Substitutions in an antibody Fv directed at a bacterial plasmid stabilization protein

The target was a bacterial plasmid stabilization protein, or possibly one domain of it, with this sequence: MKHIIVHSEAELELWQAVEYYEAKRVGLGLNLEQEVSHALADIQEAPDRWPKRSYGTICRLLRRFPYAIYYLEVQDVTWVVAVAHTSRRPYYWRNRMKSNI

The starting binder was an antibody Fv with these heavy and light variable domains: VH: EVKLEESGGGLVQPGGSMKLSCVASRFDFEDYAMNWVRQSPEKGLEWVAQIRPKHPGPATHYAESVKGRFTISRDDSKSSVYLQMNNLRAEDTGIYYCTGNSFRNWGQGTLVTVSA VL: DIVMTQAAPSVPVTPGESVSISCRSSKSLLRLLGLNGLYWFLQRPGQSPQLLIYRASDRASGVPDRFSGSGSGTAFTLRISRVEAEDVGVYYCMQMKRPPRTFGAGTKLELK

Structure prediction before any mutation:
């Protein structure tokens, strides 16, 4: 089973989103966490299933939230570089890849 | 890398008002949540307020001890965050830091002294 | 609010020794992804806080590998091997699980 490594800025994006939705309604932030967890499990099982994007990344849109997971498959590791709100500038996260790619 | 610089601290009487400023050296500032954290000998480090970025949606949040008296705001065109402090009390005395959403970058702090 | 407890207000140490600093939370800081919302800071005399460890065990950029974090859930440890004079200061833990952000009271590392 491939290991998941989450870039610190991607994790922070997730936590900020979770906090935002939890403030809207109790439990909504947990729903976001659960959907991300399920999406990551799906990615581990079939990493090439989703659309390819620039910089070698793959993009997995979430079903119930306006977020996408951007990730790379490097050797035996799934590297999550962004948990990005769909309204943000495309590839705003590209500099996160400088030190590793 | 973000450099943060606080200003606006000083001596103020109880019941008075003061506005703190923090300037960031980061052009993507508008996407960045900002926090104020204060430090006193009695209470140590205490989170005070946060202002969220445009996404997922703007919001302000406050510690219960300052709610109704303090207002956090931002001017993204100036890469700045502010803390308006009204009805100041002796327990508000401390060093006020601004810091980003990752808590990696902190300013030097600005001293606020509330004393008669 | 999640209460962060650092039971030791100070820890004396001789340079070259190893030391551990403990932090406990009133609620689990573990999230569904197996990541802990626990941060460690060092504040040296006269300086602002410096992030050392995030996610309980990840070193921040530029932090020497003699600093390491461990623990999960409600109990966490910061370990400093081969303590140096520049490590003197106050160490704080902070939770990032749920607002409001809360800090421990700090543990002062003192040279003997």
């Amino acid at each position: 089973m491939k290991h998941i490594i989450v870039h610190s800025e991607a994790e922070l994006e997730l936590w900020q989103a979770v906090e935002y939705y939890e403030a809207k309604r109790v439990g909504l932030g947990l729903n976001l966490e659960q959907e991300v967890s399920h999406a990551l499990a799906d990615i581990q099982e079939a990493p090439d299933r989703w659309p390819k994007r620039s910089y070698g990344t793959i993009c997995r849109l979430l079903r119930r939230f306006p977020y996408a997971i951007y990730y790379l498959e490097v050797q035996d590791v799934t590297w999550v570089v962004a948990v990005a709100h769909t309204s943000r500038r495309p590839y705003y996260w590209r500099n996160r890849m400088k030190s590793n790619i | 890398e973000v450099k943060l610089e606080e200003s606006g601290g000083g001596l103020v009487q109880p019941g008075g008002s003061m506005k703190l400023s923090c300037v960031a050296s980061r052009f993507d500032f508008e996407d960045y949540a900002m926090n104020w954290v204060r430090q006193s000998p009695e209470k140590g480090l205490e989170w005070v307020a946060q202002i969220r970025p445009k996404h997922p949606g703007p919001a302000t949040h406050y510690a219960e001890s300052v709610k109704g008296r303090f207002t956090i705001s931002r001017d993204d065109s100036k890469s700045s965050v502010y803390l308006q402090m009204n009805n100041l009390r002796a327990e508000d005395t401390g060093i006020y830091y601004c810091t980003g959403n990752s808590f990696r970058n902190w300013g030097q702090g600005t001293l606020v002294t509330v004393s008669a | 609010d999640i209460v962060m407890t650092q039971a030791a207000p100070s820890v004396p140490v001789t340079p070259g020794e190893s030391v551990s600093i403990s932090c406990r939370s009133s609620k689990s800081l573990l999230r569904l992804l197996g990541l802990n919302g626990l941060y460690w800071f060092l504040q040296r005399p006269g300086q602002s806080p410096q992030l050392l460890i995030y996610r309980a065990s990840d070193r921040a950029s530029g932090v020497p590998d003699r600093f390491s974090g461990s623990g999960s859930g409600t109990a966490f440890t910061l370990r400093i091997s081969r303590v140096e004079a520049e490590d003197v200061g106050v160490y704080y833990c902070m939770q990032m699980k749920r607002p409001p952000r809360t800090f421990g009271a700090g543990t002062k590392l003192e040279l003997k």

The site lay along the helical stretch from S8 to A23 and took in nearby residues, including V6, L40, Y67 and H85 to R89. Target residues carry no prefix, whereas binder residues are marked H: (heavy) or L: (light) and numbered sequentially along each chain. All structures and binding effects described here were computed, not measured in a laboratory. Each trial modified the best design so far, termed the baseline, and was compared with it.

1. L:L33P + L:L35R replaced two CDR-L1 leucines, which rested against L40 and E11, respectively. The pair was predicted to bind far worse, and the starting design remained the baseline. No reliable placement emerged. Proline may have distorted the loop, or arginine may have fitted poorly despite the nearby acid, but the two effects could not be separated.

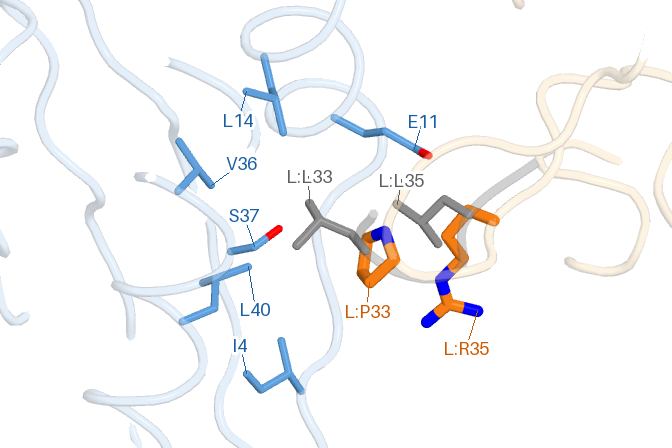
L:L33P + L:L35R near E11, L14 and L40, with old side chains in gray, new ones in orange and target residues in blue. Dashes in these pictures mark polar contacts in a single prediction; a bond that most other predictions lack is treated as absent in the text.

2. L:G37W put tryptophan in place of a CDR-L1 glycine that had no consistent contact with the target. The modelled interaction became much weaker, and the substitution was dropped. The binding geometry was uncertain, so crowding by the large indole ring was only a possible explanation.

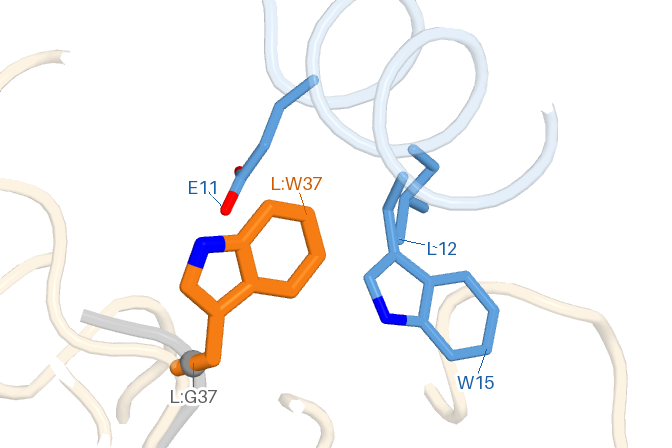
L:G37W beside E11, L12 and W15.

3. L:G37Y tested tyrosine at the same non-contacting glycine. It was predicted to be very harmful and was discarded, again without a dependable model of the complex. Both aromatic results suggested that the position lacked room for a ring, or that the loop needed a backbone conformation best suited to glycine.

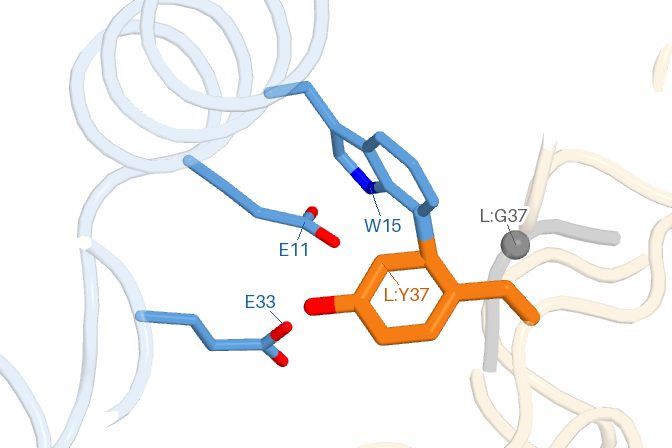
L:G37Y with E11, W15 and E33.

4. L:Y54H altered a framework tyrosine lying against S8. Predicted binding was essentially unchanged, and the baseline stood. Histidine only grazed S8, while L:R55 gained contact with that serine and H:P56 reached Y67. These gains may have offset the smaller ring, or the tyrosine contact may have contributed little.

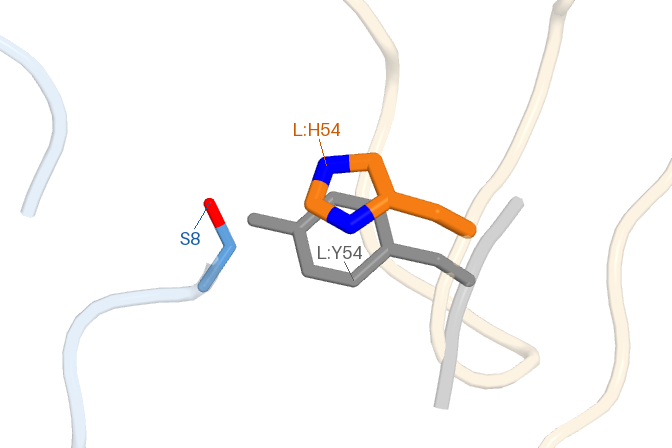
L:Y54H next to S8.

5. L:N36E + L:Y54G changed a CDR-L1 asparagine with no stable target contact and removed the ring beside S8. This design was predicted to bind worse and was set aside. Neither new residue engaged the target, although H:P56 gained contact with H85. Losing the whole ring could have mattered, as could adding negative charge to a loop that faced E11.

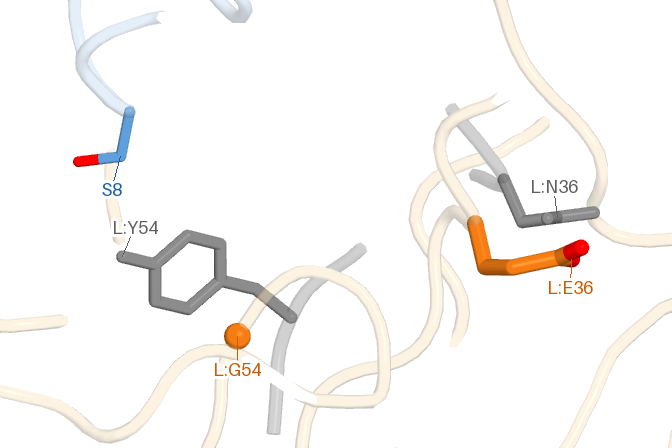
L:N36E + L:Y54G, shown with S8.

6. H:P56M + L:Y39W replaced the CDR-H2 proline that sat against Y20 and a CDR-L1 tyrosine with no persistent target contact. The substitutions were predicted to weaken binding and were not kept. The complex could not be modelled with confidence. A loosened heavy-chain loop and excess bulk in the light chain were both plausible causes.

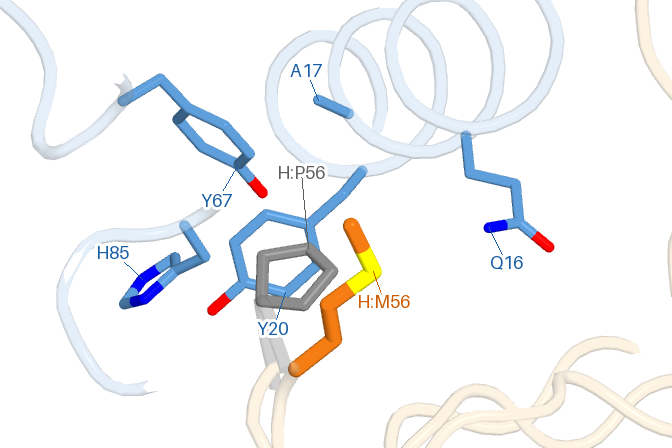
H:P56M near Q16, Y20, Y67 and H85.

7. H:H55Y exchanged the CDR-H2 histidine that lay against H85, S87 and R88. The modelled interaction grew stronger, and this design became the baseline. Tyrosine retained all three contacts, and neighbouring H:P56 gained one with Y67. The larger, less polar ring probably covered this patch better, since an aromatic face suits the flat groups of histidine and arginine.

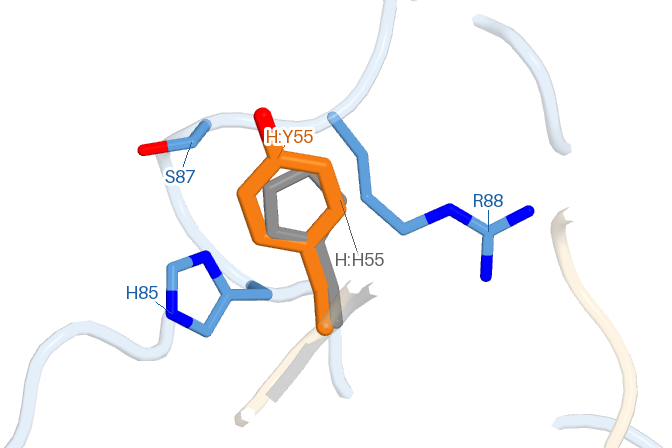
H:H55Y against H85, S87 and R88.

8. H:P56K + L:L33F changed the proline now touching Y20 and Y67 and the leucine touching L40. A large loss of binding was predicted, so the H:H55Y baseline was retained. No trustworthy arrangement was obtained. A flexible, charged lysine may have suited the tyrosine patch poorly, but a contribution from the phenylalanine could not be excluded.

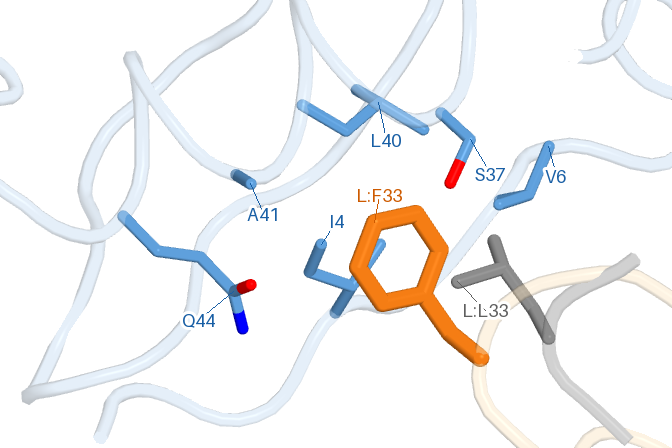
L:L33F among I4, V6, L40 and Q44.

9. L:P99V replaced the CDR-L3 proline adjoining E19. It was predicted to be harmless but no improvement, and was not carried forward. Valine made only marginal contact with E19. H:R52 exchanged its contact with Y20 for a salt bridge to E19, and L:L32 reached L14. Proline therefore seemed dispensable here, at least when another small nonpolar residue took its place.

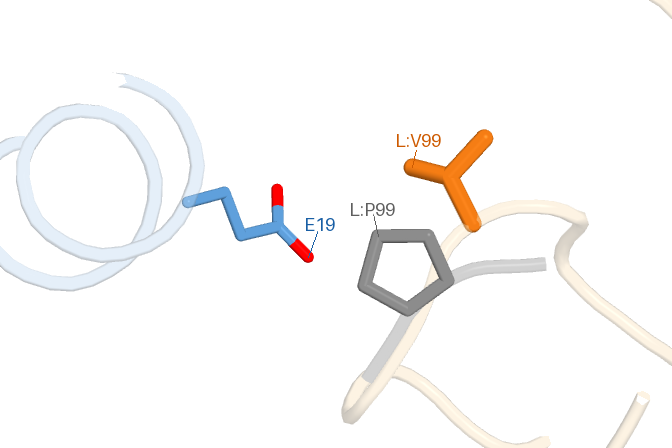
L:P99V beside E19.

10. L:R101N removed the CDR-L3 arginine that formed a salt bridge with E19. The variant was predicted to bind worse, and the arginine stayed. The short, neutral asparagine held no lasting contact with the target. H:R52 paired with E19 but left Y20, and H:P56 lost Y67. A long, positive side chain at L:101 apparently mattered, both for matching the acid and perhaps for leaving CDR-H2 settled on the tyrosines.

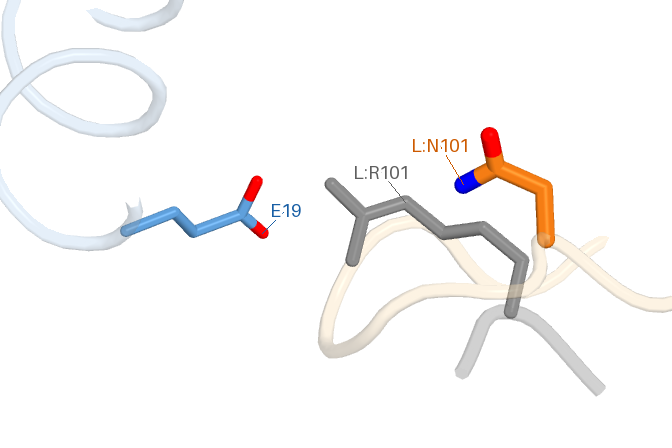
L:R101N near E19.

11. H:Y55F removed the hydroxyl from the tyrosine covering H85, S87 and R88. Modelled binding stayed about the same, and tyrosine was kept. Phenylalanine preserved the three contacts, while H:R52 gained a salt bridge to E19. The earlier advantage over histidine thus probably came from the six-membered ring rather than from hydrogen bonding by the hydroxyl.

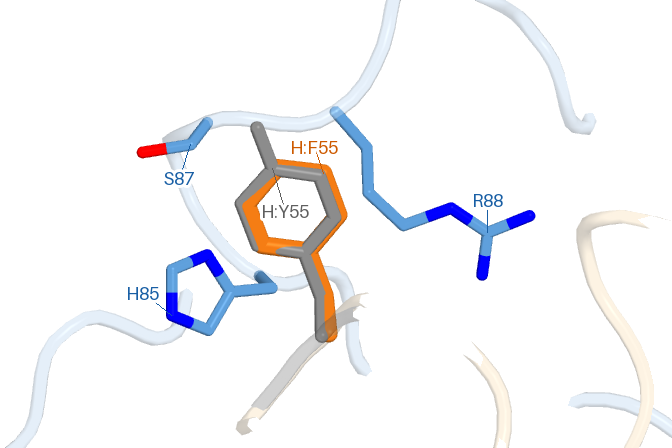
H:Y55F with H85, S87 and R88.

12. H:R52L + H:P53I changed two CDR-H2 residues, which in the baseline contacted Y20 and Q16, respectively. Together they were predicted to strengthen binding, and both joined H:H55Y in a new baseline. Leucine nestled against Q16 and Y20, whereas isoleucine only brushed Q16 and R88. H:A59 gained contact with Y20, although L:R31 lost a salt bridge to E11. Better nonpolar coverage of Y20 was a likely explanation, but neither substitution was tested alone.

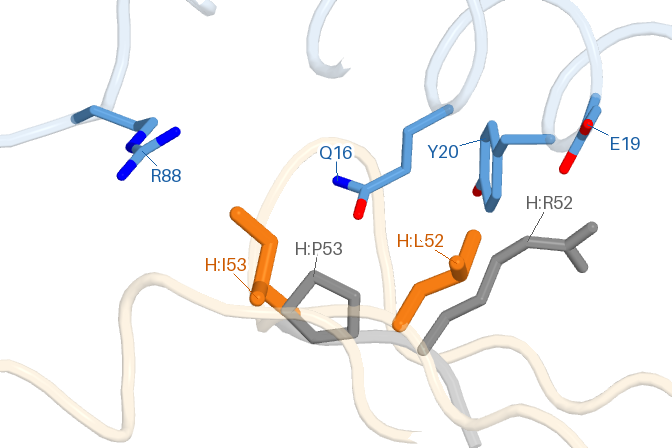
H:R52L + H:P53I with Q16, E19, Y20 and R88.

13. H:P56S + L:Y39M replaced a proline that by now met Y20, Y21 and Y67, and a tyrosine in slight contact with L12. The modelled interaction weakened, leaving the baseline as it was. Serine kept only Y20, and methionine made no regular contact. The shrunken footprint suggested that a small polar residue served the tyrosine cluster less well, although the light-chain change may also have contributed.

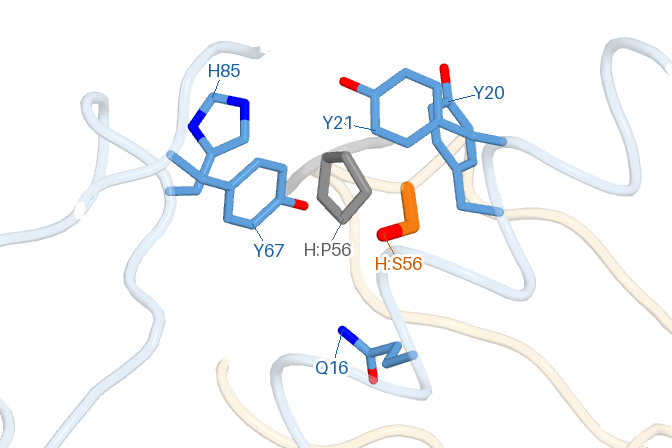
H:P56S near Y20, Y21 and Y67.

14. H:P56F + L:R31L altered the same proline among the three tyrosines, together with the CDR-L1 arginine lying on W15. The combination was predicted to be strongly harmful and was rejected. Phenylalanine contacted Q16, A17, Y20 and Y67 but not Y21. The new leucine still met W15, while L:L32 lost it. The contacts did not explain so large a decline, which might have reflected altered loop shape or the loss of positive charge near E11.

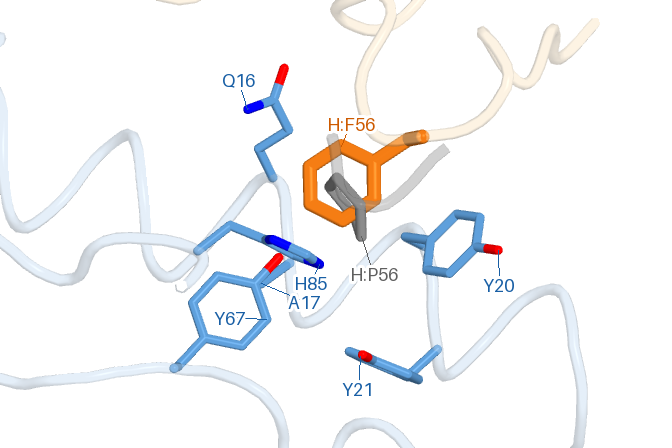
H:P56F among Q16, A17, Y20, Y21 and Y67.

15. H:Q50N shortened a CDR-H2 glutamine that only just reached E19. No appreciable change in binding was predicted, and the substitution was not adopted. Asparagine formed a hydrogen bond with E19. This may have added little because L:R101 already paired with that acid, and because such bonds compete with water.

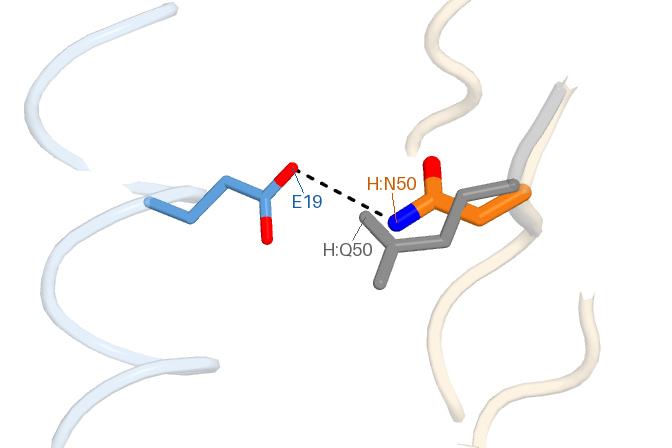
H:Q50N next to E19.

16. L:R31Y + L:L33F introduced aromatic rings at the CDR-L1 positions contacting W15 and L40. The design was predicted to bind worse, so the baseline was unchanged. Tyrosine lay against E11 and W15 and hydrogen-bonded to E11, while phenylalanine reached V6 as well as L40. L:R98 gained a salt bridge to E33, but L:L32 lost W15. As in trial 14, replacing L:R31 coincided with that loss, hinting that the arginine helped position the loop, although neither trial isolated it.

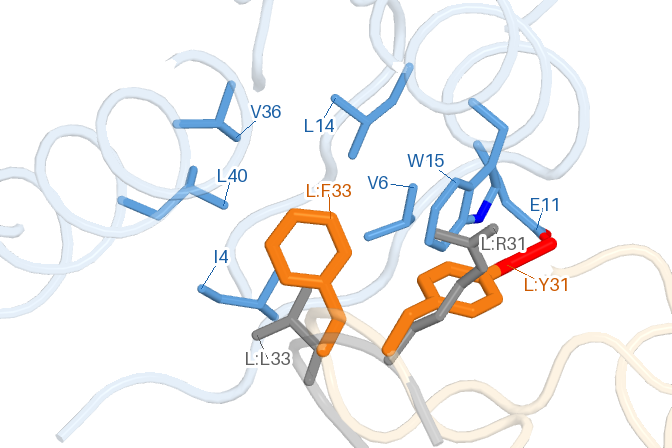
L:R31Y + L:L33F with V6, E11, W15 and L40.

The best design overall came from trial 12 and carried H:R52L + H:P53I + H:H55Y. It was predicted to bind far better than the starting Fv, with moderate confidence in the modelled interface. Its sequences were: VH: EVKLEESGGGLVQPGGSMKLSCVASRFDFEDYAMNWVRQSPEKGLEWVAQILIKYPGPATHYAESVKGRFTISRDDSKSSVYLQMNNLRAEDTGIYYCTGNSFRNWGQGTLVTVSA VL: DIVMTQAAPSVPVTPGESVSISCRSSKSLLRLLGLNGLYWFLQRPGQSPQLLIYRASDRASGVPDRFSGSGSGTAFTLRISRVEAEDVGVYYCMQMKRPPRTFGAGTKLELK

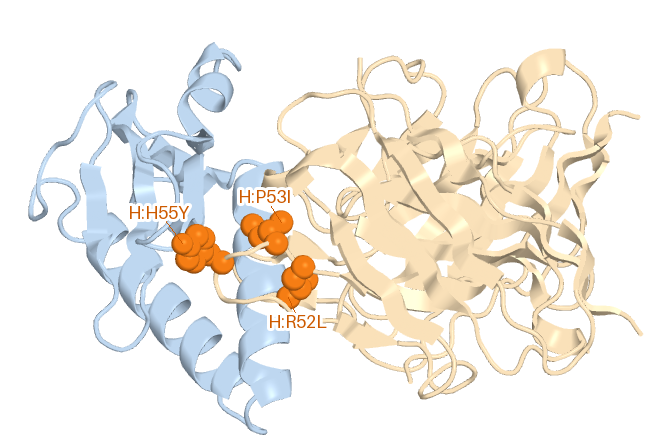
The whole final complex, with the target in pale blue, the binder in pale orange and side chains that differ from the start as orange spheres.

For this target, the predictions favored an aromatic and nonpolar CDR-H2 supported by complementary charges. H:55 was best served by tyrosine or phenylalanine against H85, S87 and R88. Leucine at H:52, accompanied by isoleucine at H:53, covered Y20 alongside H:A59, while proline at H:56 met Y20, Y21 and Y67. Arginine was favored at L:101 opposite E19. Other charge pairs, present in the model but never varied, joined L:R55 to E11, H:D31 to R88 and R89, and H:E30 to R89. In CDR-L1, L:R31 and L:L32 covered W15, and leucines at L:33 and L:35 met L40 and E11.

The predictions tolerated L:Y54H, L:P99V and H:Q50N without rewarding them. They argued most directly against large aromatics at L:G37 and a short, neutral residue at L:R101. Every design that replaced H:P56, L:R31 or L:L33 also had weaker predicted binding, though always with a second substitution present. On balance, they favored preserving that proline and the native CDR-L1 over adding bulk merely to gain contacts.